# Reshaping a nanobody against DarP

The surface this nanobody covered was mostly helical, with short stretches of loop alongside, and it mixed leucines and alanines with charged side chains. It belonged to the dual-action ribosomal maturation protein DarP, from Gammaproteobacteria.

The target sequence: MSEHHLPPDSIGEHDEEYLGPSKSQVKREAHAAQALGVGLAELDSEALDRLPITDRLRDAVEQLKATRSRGAAKRQRQYIGRLMREEDVEAIETALRRLDPNSPENQRRQMQAEAWRDALIDDHEAITRFIDSYPAVDVQHLRQLQRSARTEAAREEYGKASRALFLEVRDVIEAAGDMNDEGTNPA

The starting nanobody: QVQLQESGGGLVQAGGSLRLSCAASGSGSFIDLMGWYRQAPGKEREQVAGISITGTTYYADSVKGRFTISRDNDTVYLQMNSLKPEDTAVYYCAALAFSFETRSTPTRYWGQGTQVTVSS

Computed backbone of the complex, before any changes:
Amino acid sequence: MSEHHLPPDSIGEHDEEYLGPSKSQVKREAHAAQALGVGLAELDSEALDRLPITDRLRDAVEQLKATRSRGAAKRQRQYIGRLMREEDVEAIETALRRLDPNSPENQRRQMQAEAWRDALIDDHEAITRFIDSYPAVDVQHLRQLQRSARTEAAREEYGKASRALFLEVRDVIEAAGDMNDEGTNPA
Amino acid sequence: QVQLQESGGGLVQAGGSLRLSCAASGSGSFIDLMGWYRQAPGKEREQVAGISITGTTYYADSVKGRFTISRDNDTVYLQMNSLKPEDTAVYYCAALAFSFETRSTPTRYWGQGTQVTVSS
Repeated sequence: MSEHHLPPDSIGEHDEEYLGPSKSQVKREAHAAQALGVGLAELDSEALDRLPITDRLRDAVEQLKATRSRGAAKRQRQYIGRLMREEDVEAIETALRRLDPNSPENQRRQMQAEAWRDALIDDHEAITRFIDSYPAVDVQHLRQLQRSARTEAAREEYGKASRALFLEVRDVIEAAGDMNDEGTNPA
Repeated sequence: QVQLQESGGGLVQAGGSLRLSCAASGSGSFIDLMGWYRQAPGKEREQVAGISITGTTYYADSVKGRFTISRDNDTVYLQMNSLKPEDTAVYYCAALAFSFETRSTPTRYWGQGTQVTVSS
């Protein structure tokens, strides 16, 4: 049973080997969390807006970017470290990985979305298979996008409608990603 | 801006072990994810293992239980045990780096690769 919810500096009543993380492990996790939080200052505001972080942390990171004094920067980094105790570190790191468009996970999702877009353009009935795989999709909107992209393709044009269909399919696949480890390809 | 120095590849018999290492250097960058990819002859490069700055790990299904990734700051290690001939590949260190100047797009850096050959 994992003890992921313990505060970093907490000394549990449980010094025994099967209870909670050791004091040394808690200190390492707190140091790693601070390094992550301070590292967020290397991201621009647009990327920070996409992270699942509190407003307090976001403001603290932006303040660190603006800090010129070495002493003030050191204090700001320590403050960020304390704020990180209130954050969902796993969610932050998951979001960071999704910022990399070239990760294998994102490249797989892009290839998957391209395969579905092509199937939806080529086969009117592919939409039934897509809905079966991604039941949360806005079906009416997807049908309109499919129709537009198929009309575009029939004119031997690939552009705005094909791209709109791809973007919608990709967004649907991405929204399902945490619940679907392996993804689903068209048949 | 990020340089990756790999070591530890070589030739080993099936069932044997190897330990790869990779050190990242460079200024003005936050390196969150580090890890290892491999490319076997005639195949596409695939991720083998990854580890974030907070120690969160990923393993490809084909290596789970046999490979262990670890990290000390910006140095990453891959302990490869119970090696099989199908593990033969060039292994590449990779690092995902964020910098203020690249805005919302992180940059992935690659090492030069190290050959791992597992004989039967």

Residues are numbered sequentially along each chain, not by an antibody scheme. Every structure and every effect on binding came from computation rather than experiment.

At the start, the binder's CDR1 laid F30 against target L36, G39 and E42. In CDR2, I53 and T54 also touched target L36, while S52 and T54 hydrogen-bonded to target E93. CDR3 set F98 on target L43 and L96 and reached target D44 and D100 with its arginines. Each round made one or more swaps in the running best and was judged against it.

## 1. R103→Y/R108→D

The first round combined R103→Y/R108→D in CDR3, and predicted affinity was lower. Binder R103 had formed a salt bridge with target D44, and R108 another with target D100. The variant could not be placed reliably, so its contacts were unknown. Removing both positive charges and putting an acid near D100 plausibly suited this surface poorly, though neither swap could be blamed alone. The start remained the running best.

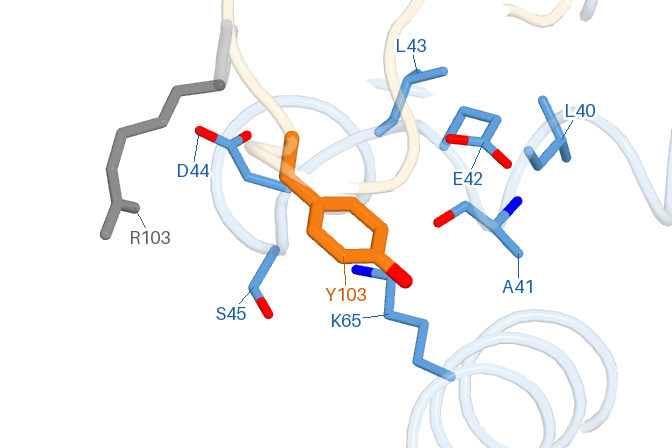
R103→Y, with the variant laid onto the earlier pose, showing the old side chain in gray, the new in orange and target residues including E42, L43 and D44 in blue. Here and below, any dashes link polar atoms that lie close in one sampled model; only those that persist from model to model count as bonds in the text.

## 2. F100→S

With F100→S in CDR3, the nanobody was predicted to bind better. Phenylalanine and serine alike only grazed target E42, so the contacts did not explain the gain. Perhaps a small polar residue suited a spot where a large hydrophobic ring found little to cover. S100 was carried forward.

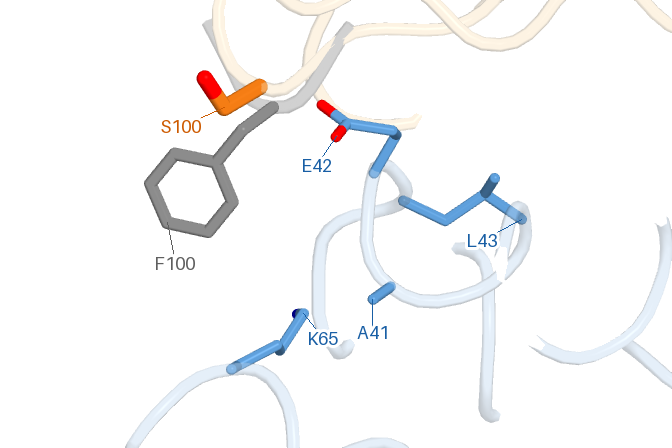
F100→S beside target A41, E42, L43 and K65.

## 3. R103→P

R103→P in CDR3 left predicted affinity about the same. In the new running best, the arginine made only marginal contact with target D44. Proline rested against target L43 and D44, with a hydrogen bond between its backbone and that of D44. The closer fit brought no clear advantage over arginine, and R103 stayed.

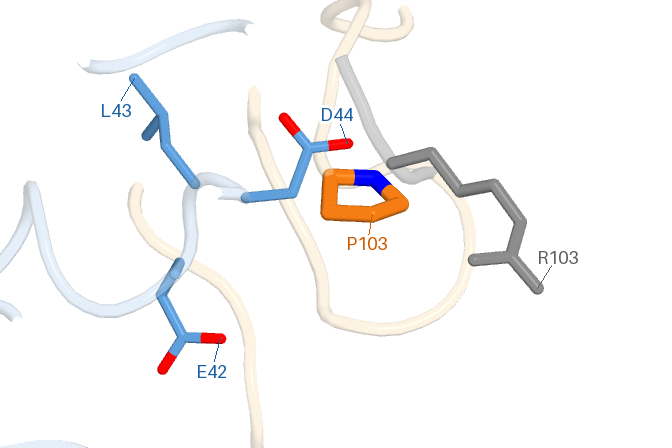
R103→P with target E42, L43 and D44.

## 4. S52→H

After S52→H in CDR2, predicted affinity was far lower. Serine had hydrogen-bonded to target E93, whereas the histidine variant yielded no trustworthy pose. Histidine can form hydrogen bonds too, but its ring may have been too bulky for a space that accommodated a short hydroxyl side chain. S52 was retained.

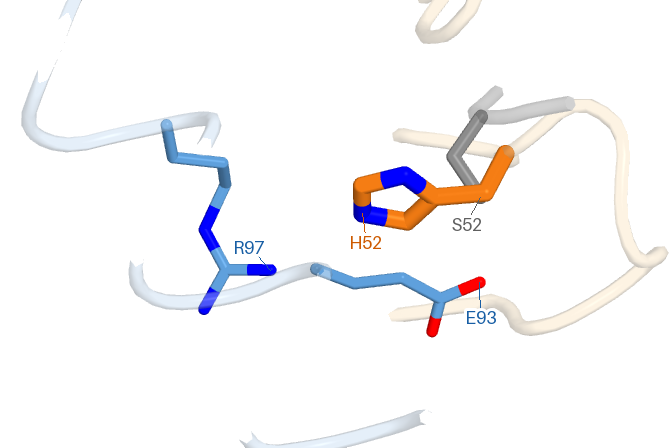
S52→H near target E93 and R97.

## 5. D32→F/R103→N

The pair D32→F/R103→N, in CDR1 and CDR3, outperformed the running best in silico. Binder D32 had held a negative charge close to target E93. Phenylalanine removed that charge and lay against target E93, L96 and R97, while N103, like the arginine before it, hardly reached target D44. Trading repulsion for packing seemed the likelier explanation, although the swaps were not tested separately. Both were carried forward.

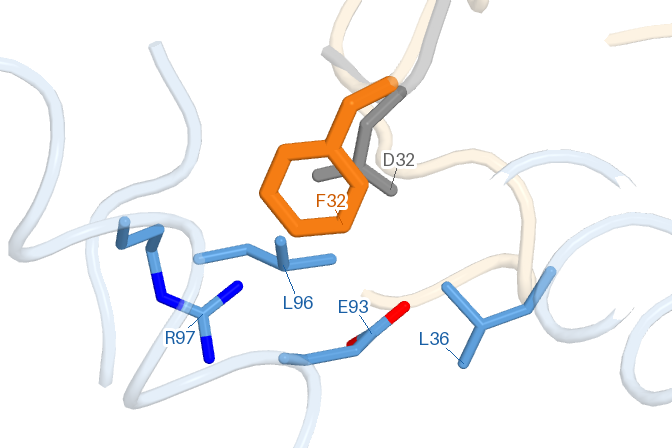
D32→F among target L36, E93, L96 and R97.

## 6. F32→H/L33→S

F32→H/L33→S in CDR1 was predicted to bind about equally well. Histidine touched and hydrogen-bonded to target E93 but gave up the packing on target L96 and R97. Binder L33 had only brushed R97, and serine found no lasting partner. Binder S52 and T54 also lost hydrogen bonds to E93, and T54 left target A32. Gains and losses may have balanced, and neither swap was kept.

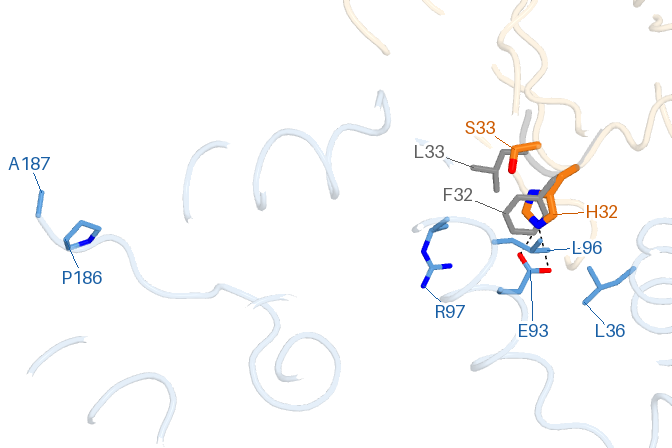
F32→H/L33→S with target residues including L36, E93, L96 and R97.

## 7. F32→L

F32→L underperformed in silico. Where the ring had spanned target E93, L96 and R97, leucine reached only L96. Hydrophobic character alone was apparently insufficient here, and a flat ring may have covered this helix more effectively than a branched chain. F32 stayed.

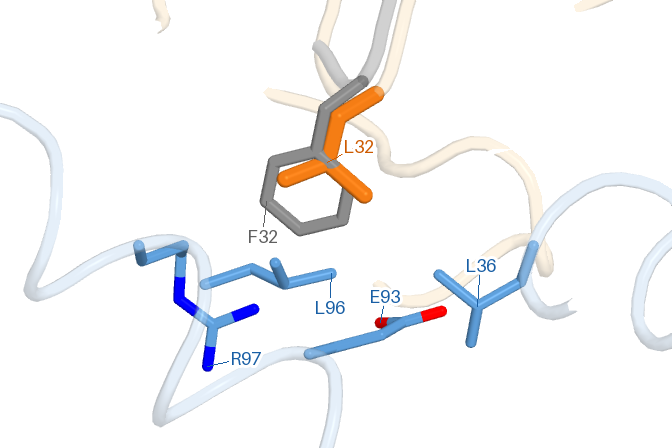
F32→L facing target L36, E93, L96 and R97.

## 8. F30→Y

The variant carrying F30→Y in CDR1 was predicted to bind far worse. Phenylalanine had nestled against target L36, G39 and E42, but no dependable placement emerged with tyrosine. The only addition was a hydroxyl at the ring's tip, which may have lacked room or a hydrogen-bonding partner against the helix. The swap was dropped.

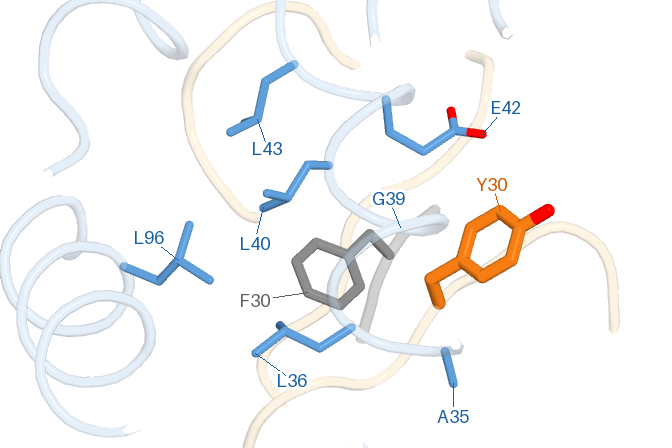
F30→Y with target residues including L36, G39, E42 and L43.

## 9. F32→Y/P106→S

Next came F32→Y/P106→S, in CDR1 and CDR3, and predicted affinity was lower. Tyrosine touched target L96 and hydrogen-bonded to its backbone, but no longer covered target E93 or R97. Serine kept the proline's contact with target D100 and lost target L99.

Elsewhere, binder T54 gained a backbone hydrogen bond to E93, while binder S104 bonded to the backbone of target E42 and touched target D44. Lost packing may have outweighed these additions, though the cost could not be assigned to either swap. The running best was unchanged.

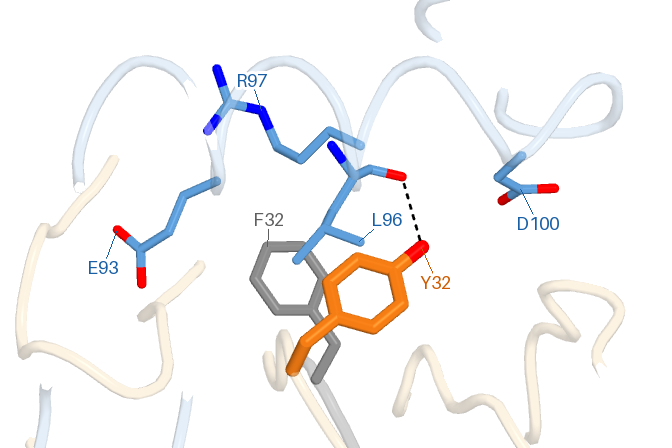
F32→Y beside target E93, L96, R97 and D100.

## 10. F98→L

With F98→L in CDR3, the nanobody was predicted to bind worse. The ring had joined two stretches of the target, touching L43 on one and L96 and L99 on the other. Leucine sat against target G39, L40, E42 and L43 instead, and the binder moved.

New contacts appeared, including binder P106 with target L96, but binder F30 lost target E42 and binder F32 lost target E93 and R97. The larger ring probably helped to seat the binder across both stretches, and it was retained.

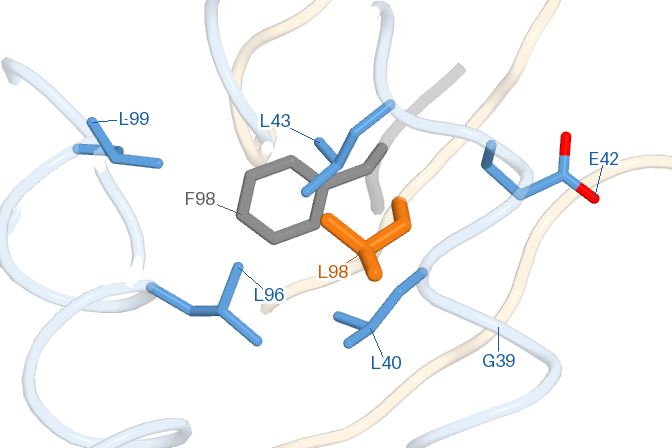
F98→L among target G39, L40, E42, L43, L96 and L99.

## 11. N103→P

N103→P in CDR3 gave higher predicted affinity. Asparagine had scarcely met target D44, whereas proline pressed against it and made a backbone-to-backbone hydrogen bond. Binder F30 gained target L43 and binder T54 gained a backbone hydrogen bond to target E93, although binder F32 and T56 lost their contacts with E93.

Proline restricts the backbone and may have held the loop in a suitable shape. In round 3 it had only matched arginine, but both the residue it replaced and the surrounding design were now different. P103 was carried forward.

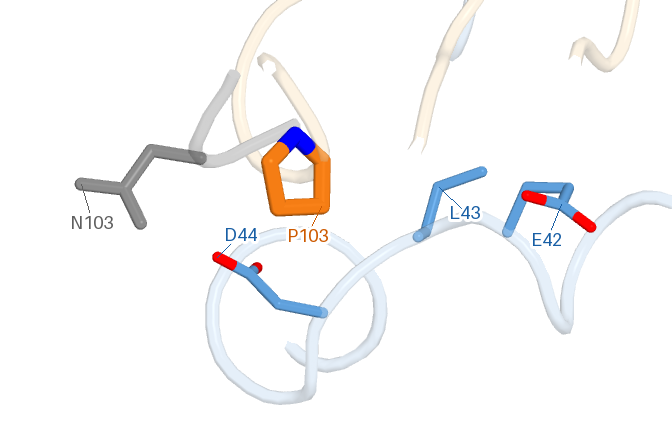
N103→P alongside target E42, L43 and D44.

## 12. S100→G

The swap S100→G underperformed in silico. Serine had made only glancing contact with target E42, while glycine formed a backbone hydrogen bond to it in a shifted pose. That bond did not account for the result. Glycine may have left the loop too flexible, which would make serine a useful compromise between this freedom and phenylalanine's bulk. S100 stayed.

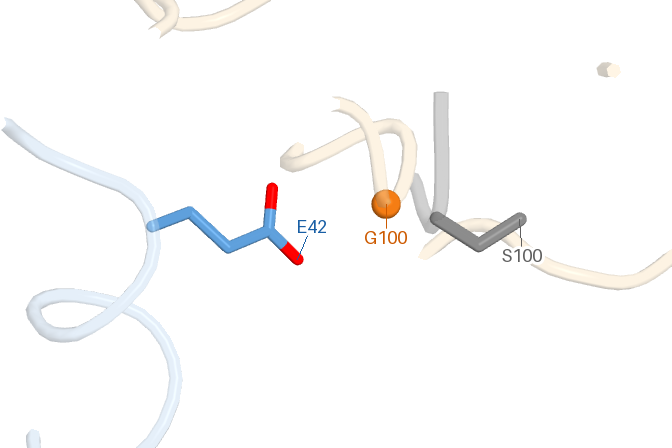
S100→G near target E42, with the old binder laid onto the new pose.

## 13. F30→L

F30→L made no clear difference to predicted affinity. Phenylalanine had covered target L36, G39, E42 and L43, while leucine touched target A35 as the binder repositioned. Binder I53 and T54 lost L36, but binder F32 picked it up, and framework Y37 packed against and hydrogen-bonded to target E105. The rearrangement seemed to compensate for the missing ring. The running best kept F30.

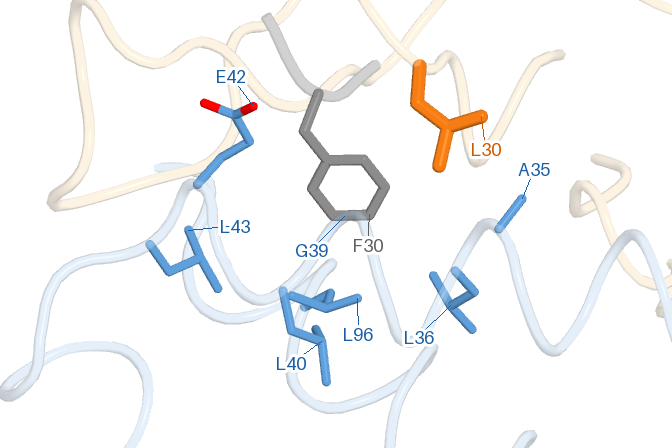
F30→L with target residues including A35, L36, G39, E42 and L43.

## 14. F30→T

The F30→T variant performed on a par with the running best in silico. Threonine also exchanged the ring's contacts for target A35 in an altered pose. Binder F32 again took over target L36 from I53 and T54, while binder Y37 bonded to target E105 and binder Y58 met target R97. Even a small polar residue was tolerated, apparently because the interface could resettle. The swap was not kept.

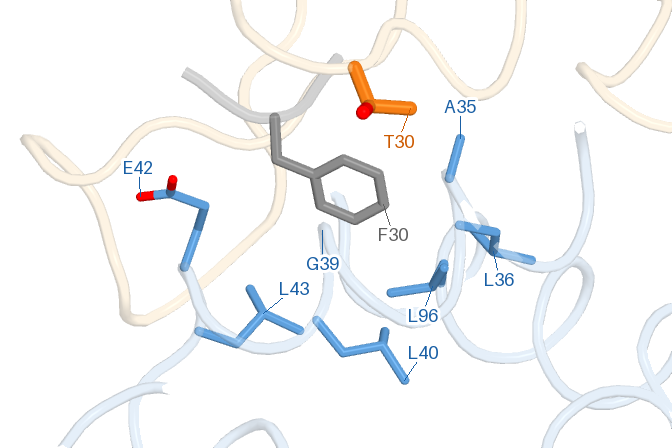
F30→T near target residues including A35, L36 and G39.

## 15. S104→N

With S104→N in CDR3, predicted affinity was essentially unchanged. Both side chains merely skimmed target D44 and A47, and binder T54 lost its contact with target L36. This position seemed to lie at the rim of the interface, where one small polar residue served as well as another. S104 remained.

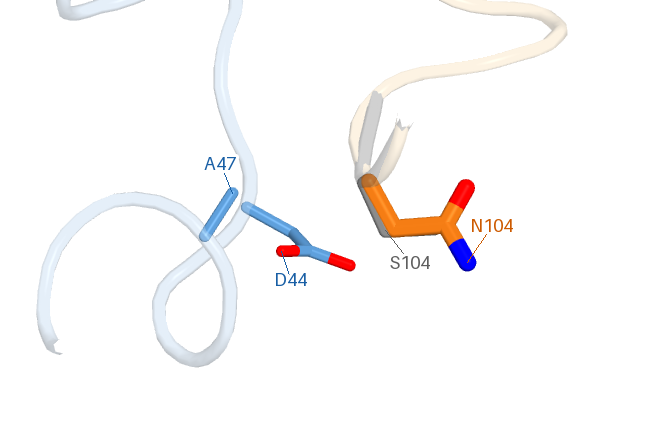
S104→N beside target D44 and A47.

## 16. I53→L

I53→L in CDR2 was predicted to bind about as well as the running best. Leucine preserved the packing on target A35 and L36 and added a backbone hydrogen bond to target E93. This hydrophobic patch appeared to accept either branching pattern, and the extra bond brought no evident benefit. I53 stayed.

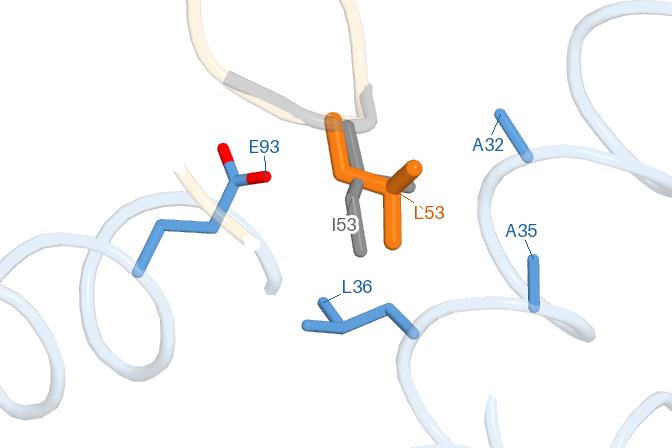
I53→L with target A32, A35, L36 and E93.

## 17. T54→A

After T54→A in CDR2, predicted affinity held roughly level. Threonine had touched target A32, L36, V89 and E93, hydrogen-bonding to E93 through both side chain and backbone. Alanine kept only the backbone bond. The contacts did not explain this tolerance, but it suggested that a well-connected side chain could contribute little overall. T54 was retained.

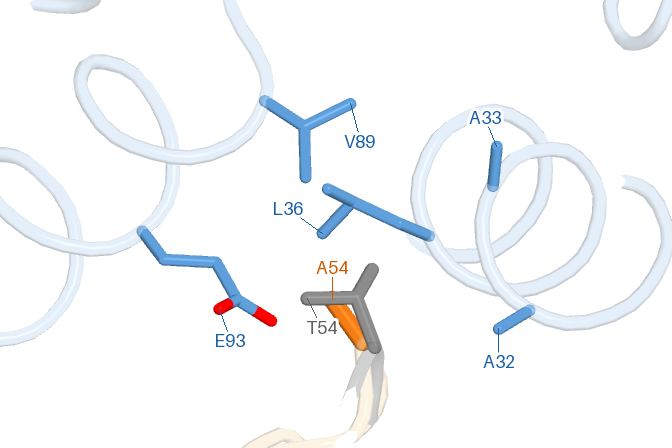
T54→A among target A32, A33, L36, V89 and E93.

## 18. F30→M

F30→M neither outperformed nor underperformed in silico. Methionine settled on target A35, leaving the patch the ring had covered, and the pose changed. Binder F32 gained target L36 and binder Y37 engaged target E105, while binder T54 lost its packing on target L36 and E93 and its backbone bond to E93. As with leucine and threonine, an alternative arrangement seemed to serve equally well. F30 stayed.

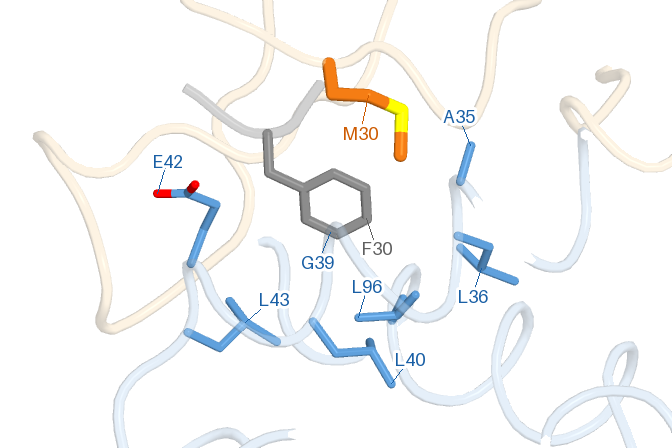
F30→M with target residues including A35, L36, E42 and L43.

## The overall best

The best design was the one from round 11. It carried D32→F/F100→S/R103→P relative to the start, and its predicted affinity was far higher, with a confidently modelled interface.

Its sequence: QVQLQESGGGLVQAGGSLRLSCAASGSGSFIFLMGWYRQAPGKEREQVAGISITGTTYYADSVKGRFTISRDNDTVYLQMNSLKPEDTAVYYCAALAFSSETPSTPTRYWGQGTQVTVSS

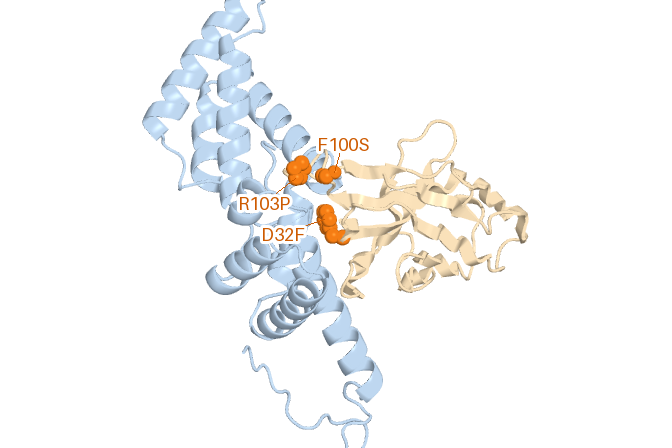
The whole final complex, with the target in pale blue, the binder in pale orange and the side chains that differ from the start as orange spheres.

## What this target wants from a binder

The predictions favored rings against the target's leucines: binder F98 spanning target L43, L96 and L99, and binder F32 on target L96. Leucine lowered predicted affinity at either position, while histidine at 32 was tolerated alongside L33→S.

Around those rings, they favored a small hydrogen-bonding serine at binder position 52 facing target E93, serine over phenylalanine or glycine at binder position 100, and proline over asparagine at binder position 103 beside target D44. They also supported keeping binder P106 on target L99 and binder R108 paired with target D100, although those positions were changed only in double swaps.

Binder positions 53, 54 and 104 accepted the modest changes tried, and position 30 accepted leucine, threonine or methionine with a shift in pose. The predictions argued most strongly against tyrosine at 30 and histidine at 52, and more tentatively against acidic side chains facing target E93 or D100.